Designing a minibinder against a STAS/SEC14 domain-containing protein

This site on a STAS/SEC14 domain-containing protein mixes oily and charged chemistry in a small area. Methionine and valine side chains lie among arginines and an aspartate, next to loops bearing a phenylalanine and several polar groups. A binder has to cover the nonpolar parts while accommodating the charges around them. All structures and binding effects described here come from computation rather than measurement.

Target sequence: MFNVTVDIERGCFESTIFGFWTLETISDFHRAVTEAGRRIQATGRAPISLCDYTGAMTQSQEVIAALTKMMENPIVRSRRVAMYTGDVMPRMQAVRATRNRPEFRFFTDKDEARAWLFAEEGDVSPQPVAA

Starting binder sequence: MKIKLKEGDVEVYLEVELSKKGITEKDKKELEEDKKKLREALKYFASKGKTLSVVLEINGKEFYFDGIPSKKEAEEFAEEQVKNVIKIHEALNQ

In silico complex, binder last:
């Protein structure tokens, strides 16, 4: 199971992950995050996202393999993804599934995750033309 | 508990058999024994700087965990595995 909500004004979508997943869940999740990302892109901004993984369960090998494939083939790529986690076993699965996505960062504290995710106004300078 | 080496990686295989009708006291004792063995194995290989993999088999179903990069994470894994095995067992039987 999951929930995805979009904050257009902040250019951010938030997801909450819970329950024991199936391949259908993966397909539905991929569609939901793609739609959220596209809504933000339509405003001329690269998305950022916050993922609540504190309620996540350990998932089957089949689901983790599908999640890994999804993570390696994003339709809409966020420029930063902050995940905050609870138990170590689900966290290890998520870290492995996202290992090829350098925009992901993992936290155990929601406030730290949010601080990192939104703390970039001075960091989002256009690439210097004369650099 | 079985330990395999694959080209510099270490794979720890933990097989758990649980009662279909619920978690018995025997099951709990075996889970605690598995926790102790797993803790020692994971800490040892983490101290060697090896990339670690764990395969947890619960009543014939496999759950994979890769990349335990620190001794602390290895210890946390061992401490949490009892709880997570129970949660997985309940999800698979409900």
């Amino acid at each position: 199971m999951f929930n995805v909500t979009v904050d257009i004004e902040r250019g951010c979508f938030e997801s909450t992950i819970f329950g024991f997943w199936t391949l259908e869940t993966i397909s539905d999740f991929h569609r939901a995050v793609t739609e959220a990302g596209r809504r933000i892109q339509a405003t001329g901004r690269a998305p950022i996202s916050l993922c609540d993984y504190t309620g996540a369960m350990t998932q089957s090998q089949e689901v983790i393999a599908a999640l890994t494939k999804m993570m390696e083939n994003p339709i809409v790529r966020s420029r930063r993804v902050a995940m905050y986690t609870g138990d170590v076993m689900p966290r290890m699965q998520a870290v492995r599934a996202t290992r090829n996505r350098p925009e992901f960062r993992f936290f155990t504290d929601k406030d730290e995750a949010r601080a990192w995710l939104f703390a970039e106004e001075g960091d989002v300078s256009p690439q210097p033309v004369a650099a | 508990m079985k330990i395999k080496l694959k080209e510099g990686d270490v794979e720890v295989y933990l097989e758990v058999e649980l009662s279909k009708k619920g978690i018995t006291e025997k099951d709990k004792k075996e889970l605690e024994e598995d926790k102790k063995k797993l803790r020692e194995a994971l800490k040892y290989f983490a101290s060697k700087g090896k990339t670690l993999s764990v395969v947890l088999e619960i009543n014939g179903k496999e759950f994979y965990f890769d990349g335990i990069p620190s001794k602390k994470e290895a210890e946390e894994f061992a401490e949490e595995q009892v709880k997570n095995v129970i949660k997985i067992h309940e999800a698979l039987n409900q």

The 94-residue binder meets the target mainly through its fourth strand and second helix. They face a helical stretch of the target from Val88 to Arg96, along with Gln61 and the loop residues Phe20, Thr58 to Ser60 and Asp87. Each mutant is compared with the parent, meaning the best design up to that point. All mutations are in the binder.

E80F replaces a second-helix glutamate that lies against the target's Asp87 and Val88 and hydrogen bonds to the Val88 backbone. The mutation is predicted to be very damaging. Phe80 keeps only the contact with Val88, while binder Asn84 gains a hydrogen bond to target Thr58. Although the like-charge pairing with Asp87 is gone, a bulky ring that cannot hydrogen bond probably suits this polar spot poorly.

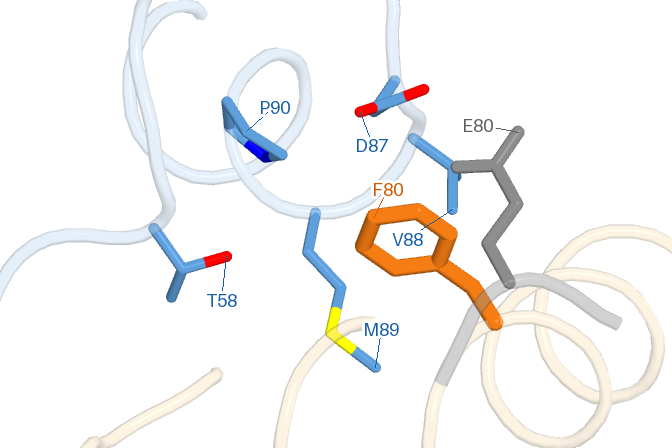
E80F near target Asp87, Val88 and Met89, with the old side chain in gray, the new one in orange and target residues in blue. In every panel, a dashed line is a polar contact in that particular model; some don't hold up in repeat predictions, and the text doesn't count them.

F77Y adds a hydroxyl to a helix ring that rests on the target's Met89 and Met92. The mutant is expected to be a much weaker binder. It has no reliable modelled pose, so its contacts are unknown, but a hydroxyl may be hard to bury among methionines.

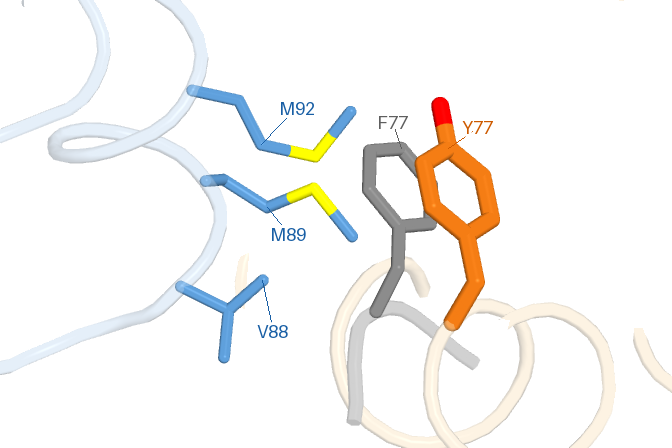
F77Y with target Val88, Met89 and Met92.

Farther along the helix, I88M changes the residue covering target Thr58. This is predicted to be tolerated, with no clear gain, and the parent stays. Met88 covers Thr58 too. Binder Phe77 picks up target Val88, while binder Phe63 loses target Phe20. Either nonpolar side chain seems adequate here.

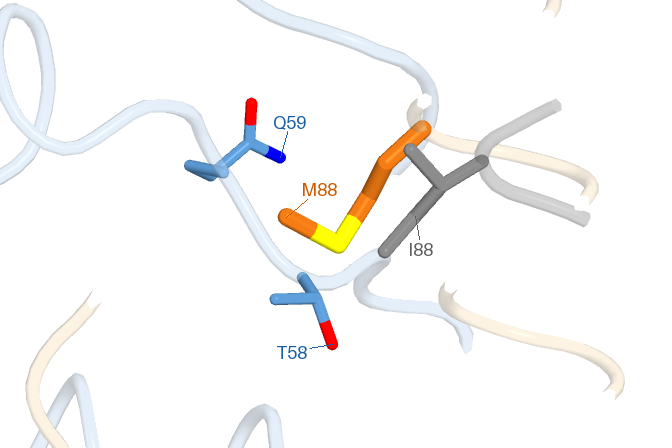
I88M with target Thr58 and Gln59.

E73R reverses the charge of a helix residue that only grazes the target's Val88 and Arg91. Predicted affinity is far lower. The mutant cannot be placed on the target with confidence, though repulsion between the new arginine and Arg91 is a plausible cause.

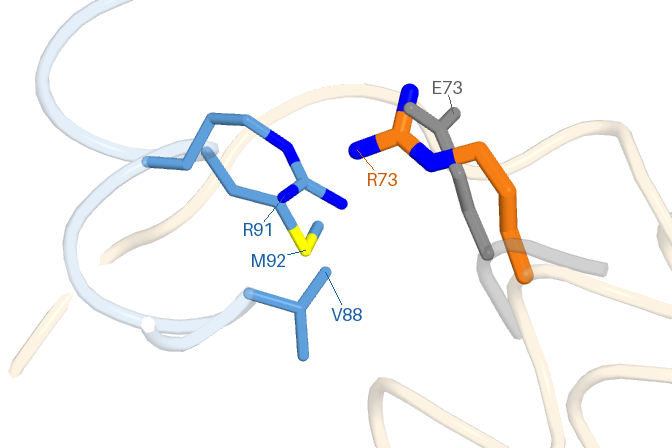
E73R laid onto the parent's pose, with target Val88, Arg91 and Met92.

On the fourth strand, D66N neutralizes an aspartate that forms a salt bridge with target Arg96. The change is computed to be highly unfavorable. Asn66 still touches Arg96, but the salt bridge is gone. Since the two side chains are nearly the same shape, the charge is probably what matters.

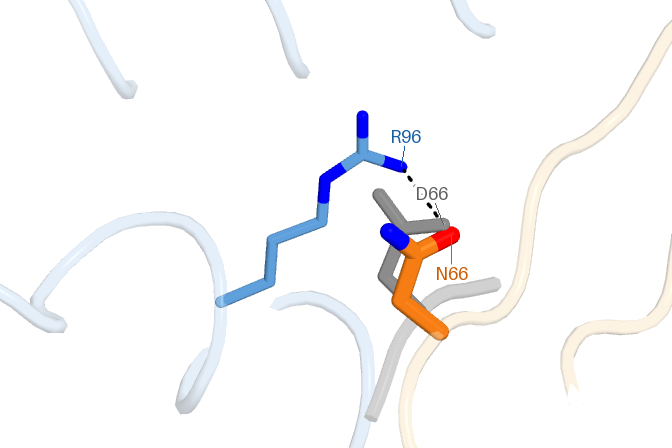
D66N with target Arg96.

F77M puts a flexible chain in place of the ring on the target's Met89 and Met92. The result is expected to be a weaker binder. Met77 reaches both methionines and Val88, and binder Glu73 and Asn84 gain contacts with target Val88 and Thr58, respectively. Binder Ile68, however, loses Met92. Taken with F77Y, this suggests that the patch prefers a rigid, wholly nonpolar ring.

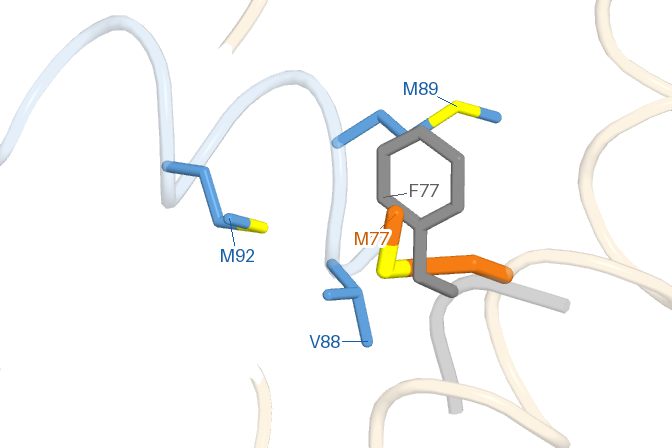
F77M with target Val88, Met89 and Met92.

E11V alters a residue on the second strand that has no steady contact with the target. It is predicted to be advantageous, and this mutant becomes the parent. Val11 makes no steady contact either, although binder Asn84 gains the hydrogen bond to target Thr58. That bond also appears with E80F and F77M, so the contacts do not explain the gain. Valine's preference for strands may help the binder hold its fold.

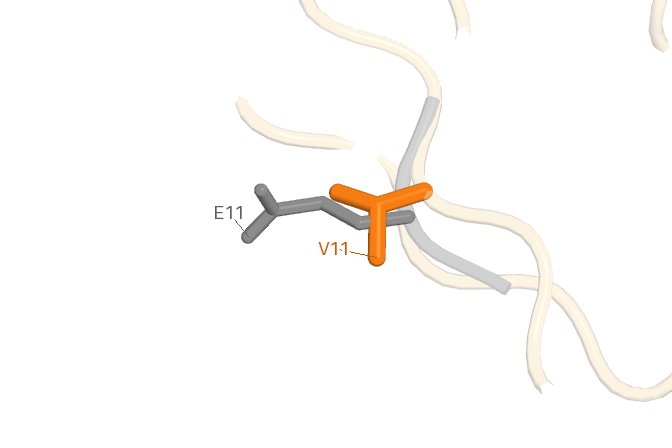
E11V, with no target residue close enough to be drawn.

E62K reverses a charge on the fourth strand, where the parent's Glu62 makes a backbone-to-backbone hydrogen bond with target Gln61. Predicted affinity is lower. Lys62 only brushes Gln61, binder Lys61 loses target Ser60, and binder Glu80 and Gln81 lose target Met89. Binder Glu76 and Phe77 gain contacts with target Arg91 and Val88, respectively. Lysine has the same backbone as glutamate, so the effect is probably indirect, through a shift in how the strand sits.

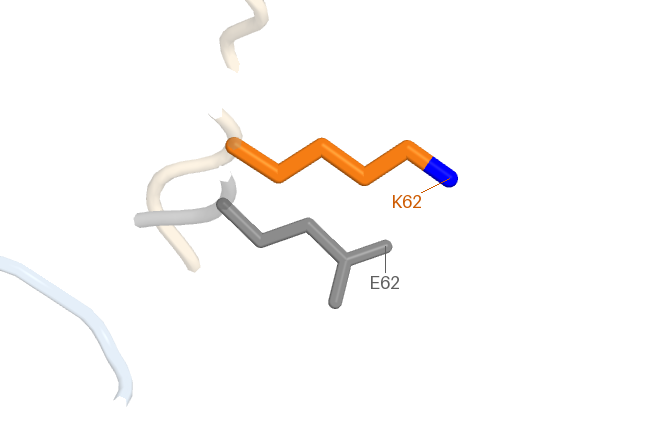
E62K, with no target residue near enough to be shown.

F63I swaps the strand ring lying on the target's Phe20, Gln59 and Ser60 for a branched aliphatic side chain. This is computed to be strongly unfavorable. Ile63 makes only glancing contacts with target Thr58, Gln59, Gln61 and Gln93. Binder Lys61 and Glu62 lose their hold on target Ser60 and Gln61, and binder Glu80 leaves target Met89, although binder Glu76 pairs with target Arg91. Isoleucine seems to lack the reach and flat face needed to span these loops.

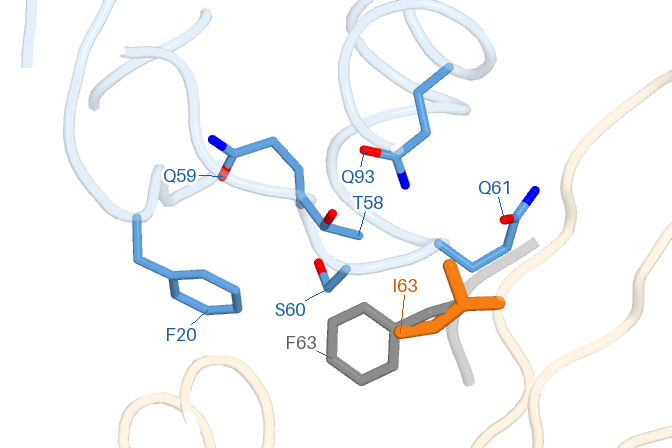
F63I with target Phe20, Thr58, Gln59, Ser60, Gln61 and Gln93.

K61E makes an acid of the strand lysine that leans on target Ser60. The mutation is predicted to be damaging. Glu61 hardly meets Ser60, and the neighboring backbone bond to target Gln61 disappears. So do the contacts of binder Gln81 with target Met89 and binder Asn84 with target Thr58. The target's own Glu62 is nearby and may repel the new negative charge.

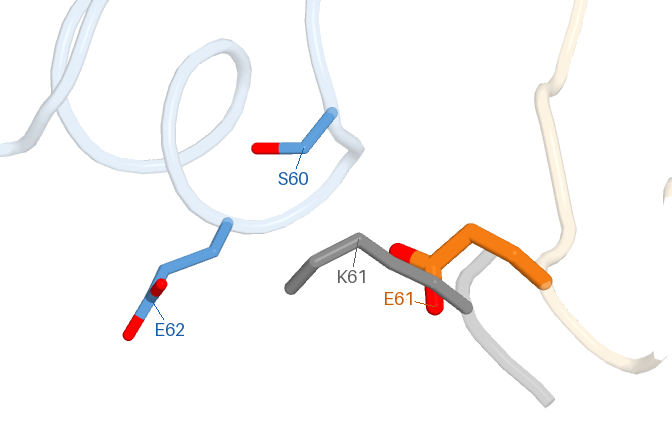
K61E with target Ser60 and Glu62.

E80S shortens the helix glutamate beside target Asp87, which in this parent touches Asp87, Val88 and Met89 and hydrogen bonds to the backbone of the latter two. Predicted affinity is higher, and E80S joins E11V in the parent. Ser80 gives up the backbone bonds but hydrogen bonds to Asp87, as binder Asn84 now does too. Target Arg91 trades its salt bridge with binder Glu73 for one with binder Glu76. Phenylalanine also removes the like charge, so the benefit probably depends on replacing it with a small hydrogen-bond donor.

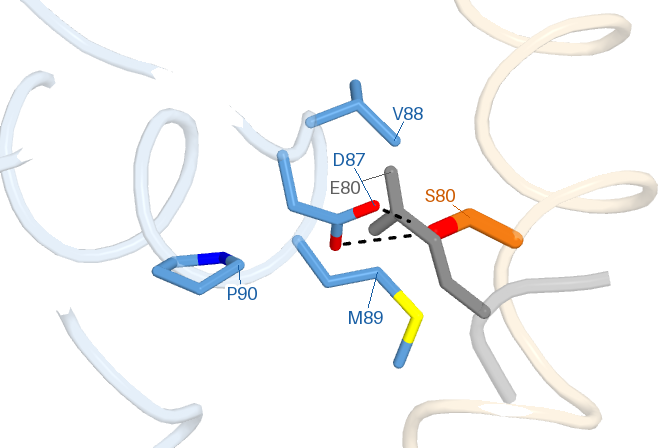
E80S with target Asp87, Val88, Met89 and Pro90.

F63Q places a polar amide where the strand ring meets the target's Phe20, Gln59 and Ser60. A much weaker binder is expected. No dependable pose emerges, but together with F63I the result suggests that this position needs a broad aromatic surface.

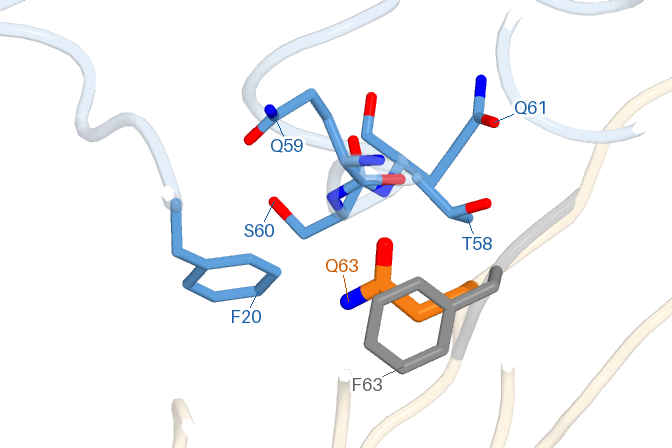
F63Q laid onto the parent's pose, with target Phe20 and Thr58 through Gln61.

F65A removes the next ring along the strand, which sits against the target's Thr58, Met89 and Gln93. It is predicted to be severely damaging. Ala65 touches target Met89 and Met92, while binder Phe63, Tyr64 and Phe77 gain contacts with target Thr58, Gln93 and Val88, respectively. Binder Ser80 and Asn84 both lose their bonds to target Asp87, and Asn84 also leaves Met89. The interface appears to shift around the space the ring leaves empty.

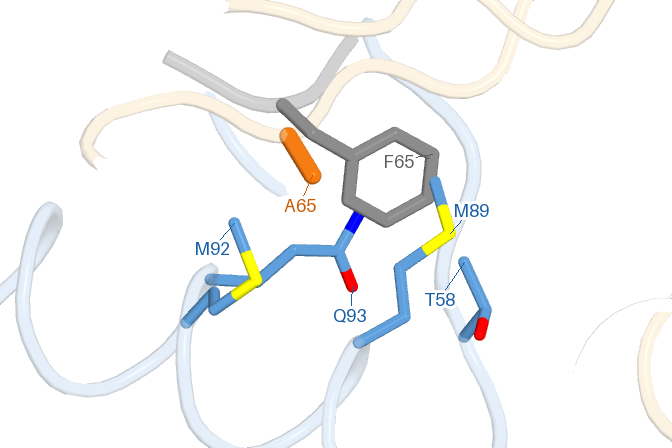
F65A with target Thr58, Met89, Met92 and Gln93.

F65L replaces the same ring, on the target's Thr58, Met89 and Gln93, with leucine. Predicted affinity is far lower. Leu65 contacts target Met89, Met92, Gln93 and Arg96 but misses Thr58, which binder Phe63 takes up. Binder Tyr64 gains a backbone bond to Gln93, binder Asp66 exchanges its salt bridge with Arg96 for a backbone bond, and binder Ile68 loses Met92. Neither replacement spans from Thr58 to the target helix, so the ring's size and shape probably matter beyond its hydrophobicity.

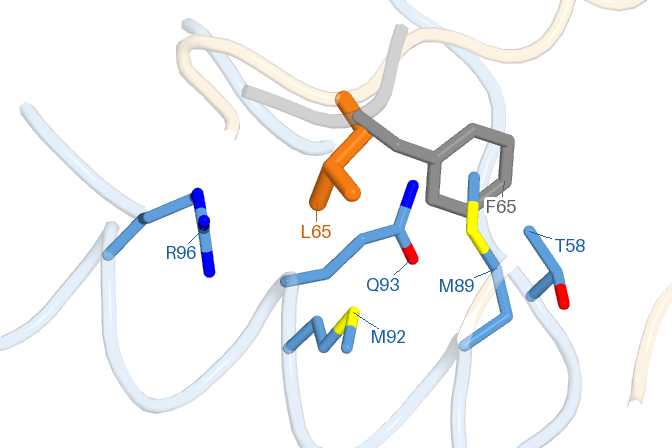
F65L with target Thr58, Met89, Met92, Gln93 and Arg96.

Q81F puts a ring in place of a helix glutamine that lies against target Met89. The change is computed to be favorable and is carried forward with E11V and E80S. Phe81 makes only slight contact with Met89, so the contacts offer no explanation. The ring may instead improve packing within the binder.

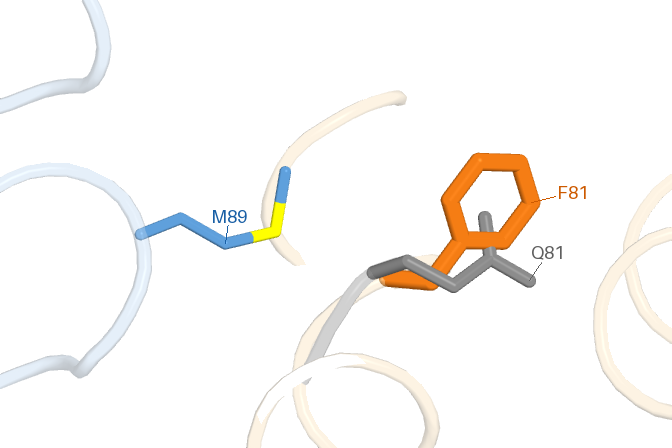
Q81F with target Met89.

N84H replaces the helix asparagine that hydrogen bonds to the target's Thr58 and Asp87 and rests on Met89. This mutant is expected to be a weaker binder. His84 keeps those interactions and adds packing on target Asp87 and Pro90. Binder Phe65, Glu73 and Phe77 also gain contacts, with target Met92, Arg91 and Val88, respectively. Binder Ser80, however, loses both Asp87 and Met89, so the larger side chain may be displacing a useful neighbor.

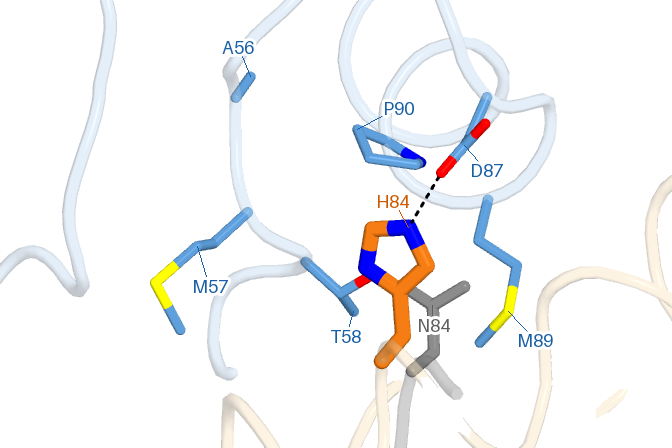
N84H with target Thr58, Asp87, Met89 and Pro90.

The best design overall carries E11V, E80S and Q81F. It is expected to be a much stronger binder than the starting design, and its interface is modelled with confidence.

Final binder sequence: MKIKLKEGDVVVYLEVELSKKGITEKDKKELEEDKKKLREALKYFASKGKTLSVVLEINGKEFYFDGIPSKKEAEEFAESFVKNVIKIHEALNQ

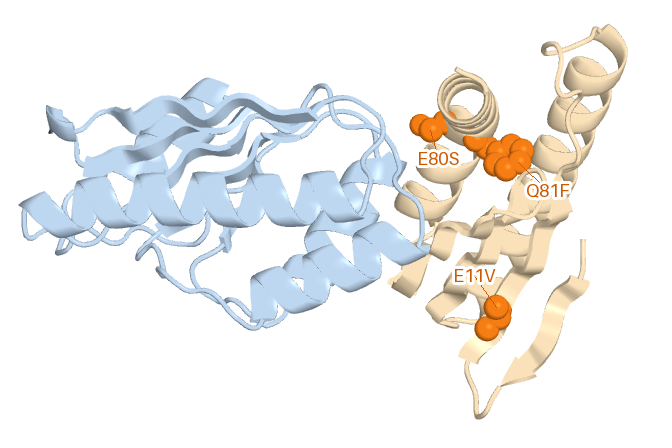
The final complex, with the target in pale blue, the binder in pale orange and the side chains that differ from the start as orange spheres.

Against this target, the predictions favor a core of phenylalanines. Binder Phe63 covers target Phe20 and the neighboring loop, binder Phe65 spans target Thr58, Met89 and Gln93, and binder Phe77 rests on target Met89 and Met92. Around this core they favor binder Asp66 paired with target Arg96, acidic binder residues at 73 and 76 near target Arg91, and the compact donors Ser80 and Asn84 facing target Asp87, which also forms a salt bridge with binder Lys83. Binder Lys61 and Glu62 are best kept along the target's Ser60 and Gln61, while binder position 88 accepts isoleucine or methionine. Val11 and Phe81 are favored in the binder despite little or no target contact.

The predictions argue against shrinking the core rings or making them polar, neutralizing binder Asp66, reversing the binder's charges at 61, 62 or 73, and placing bulky side chains beside target Asp87.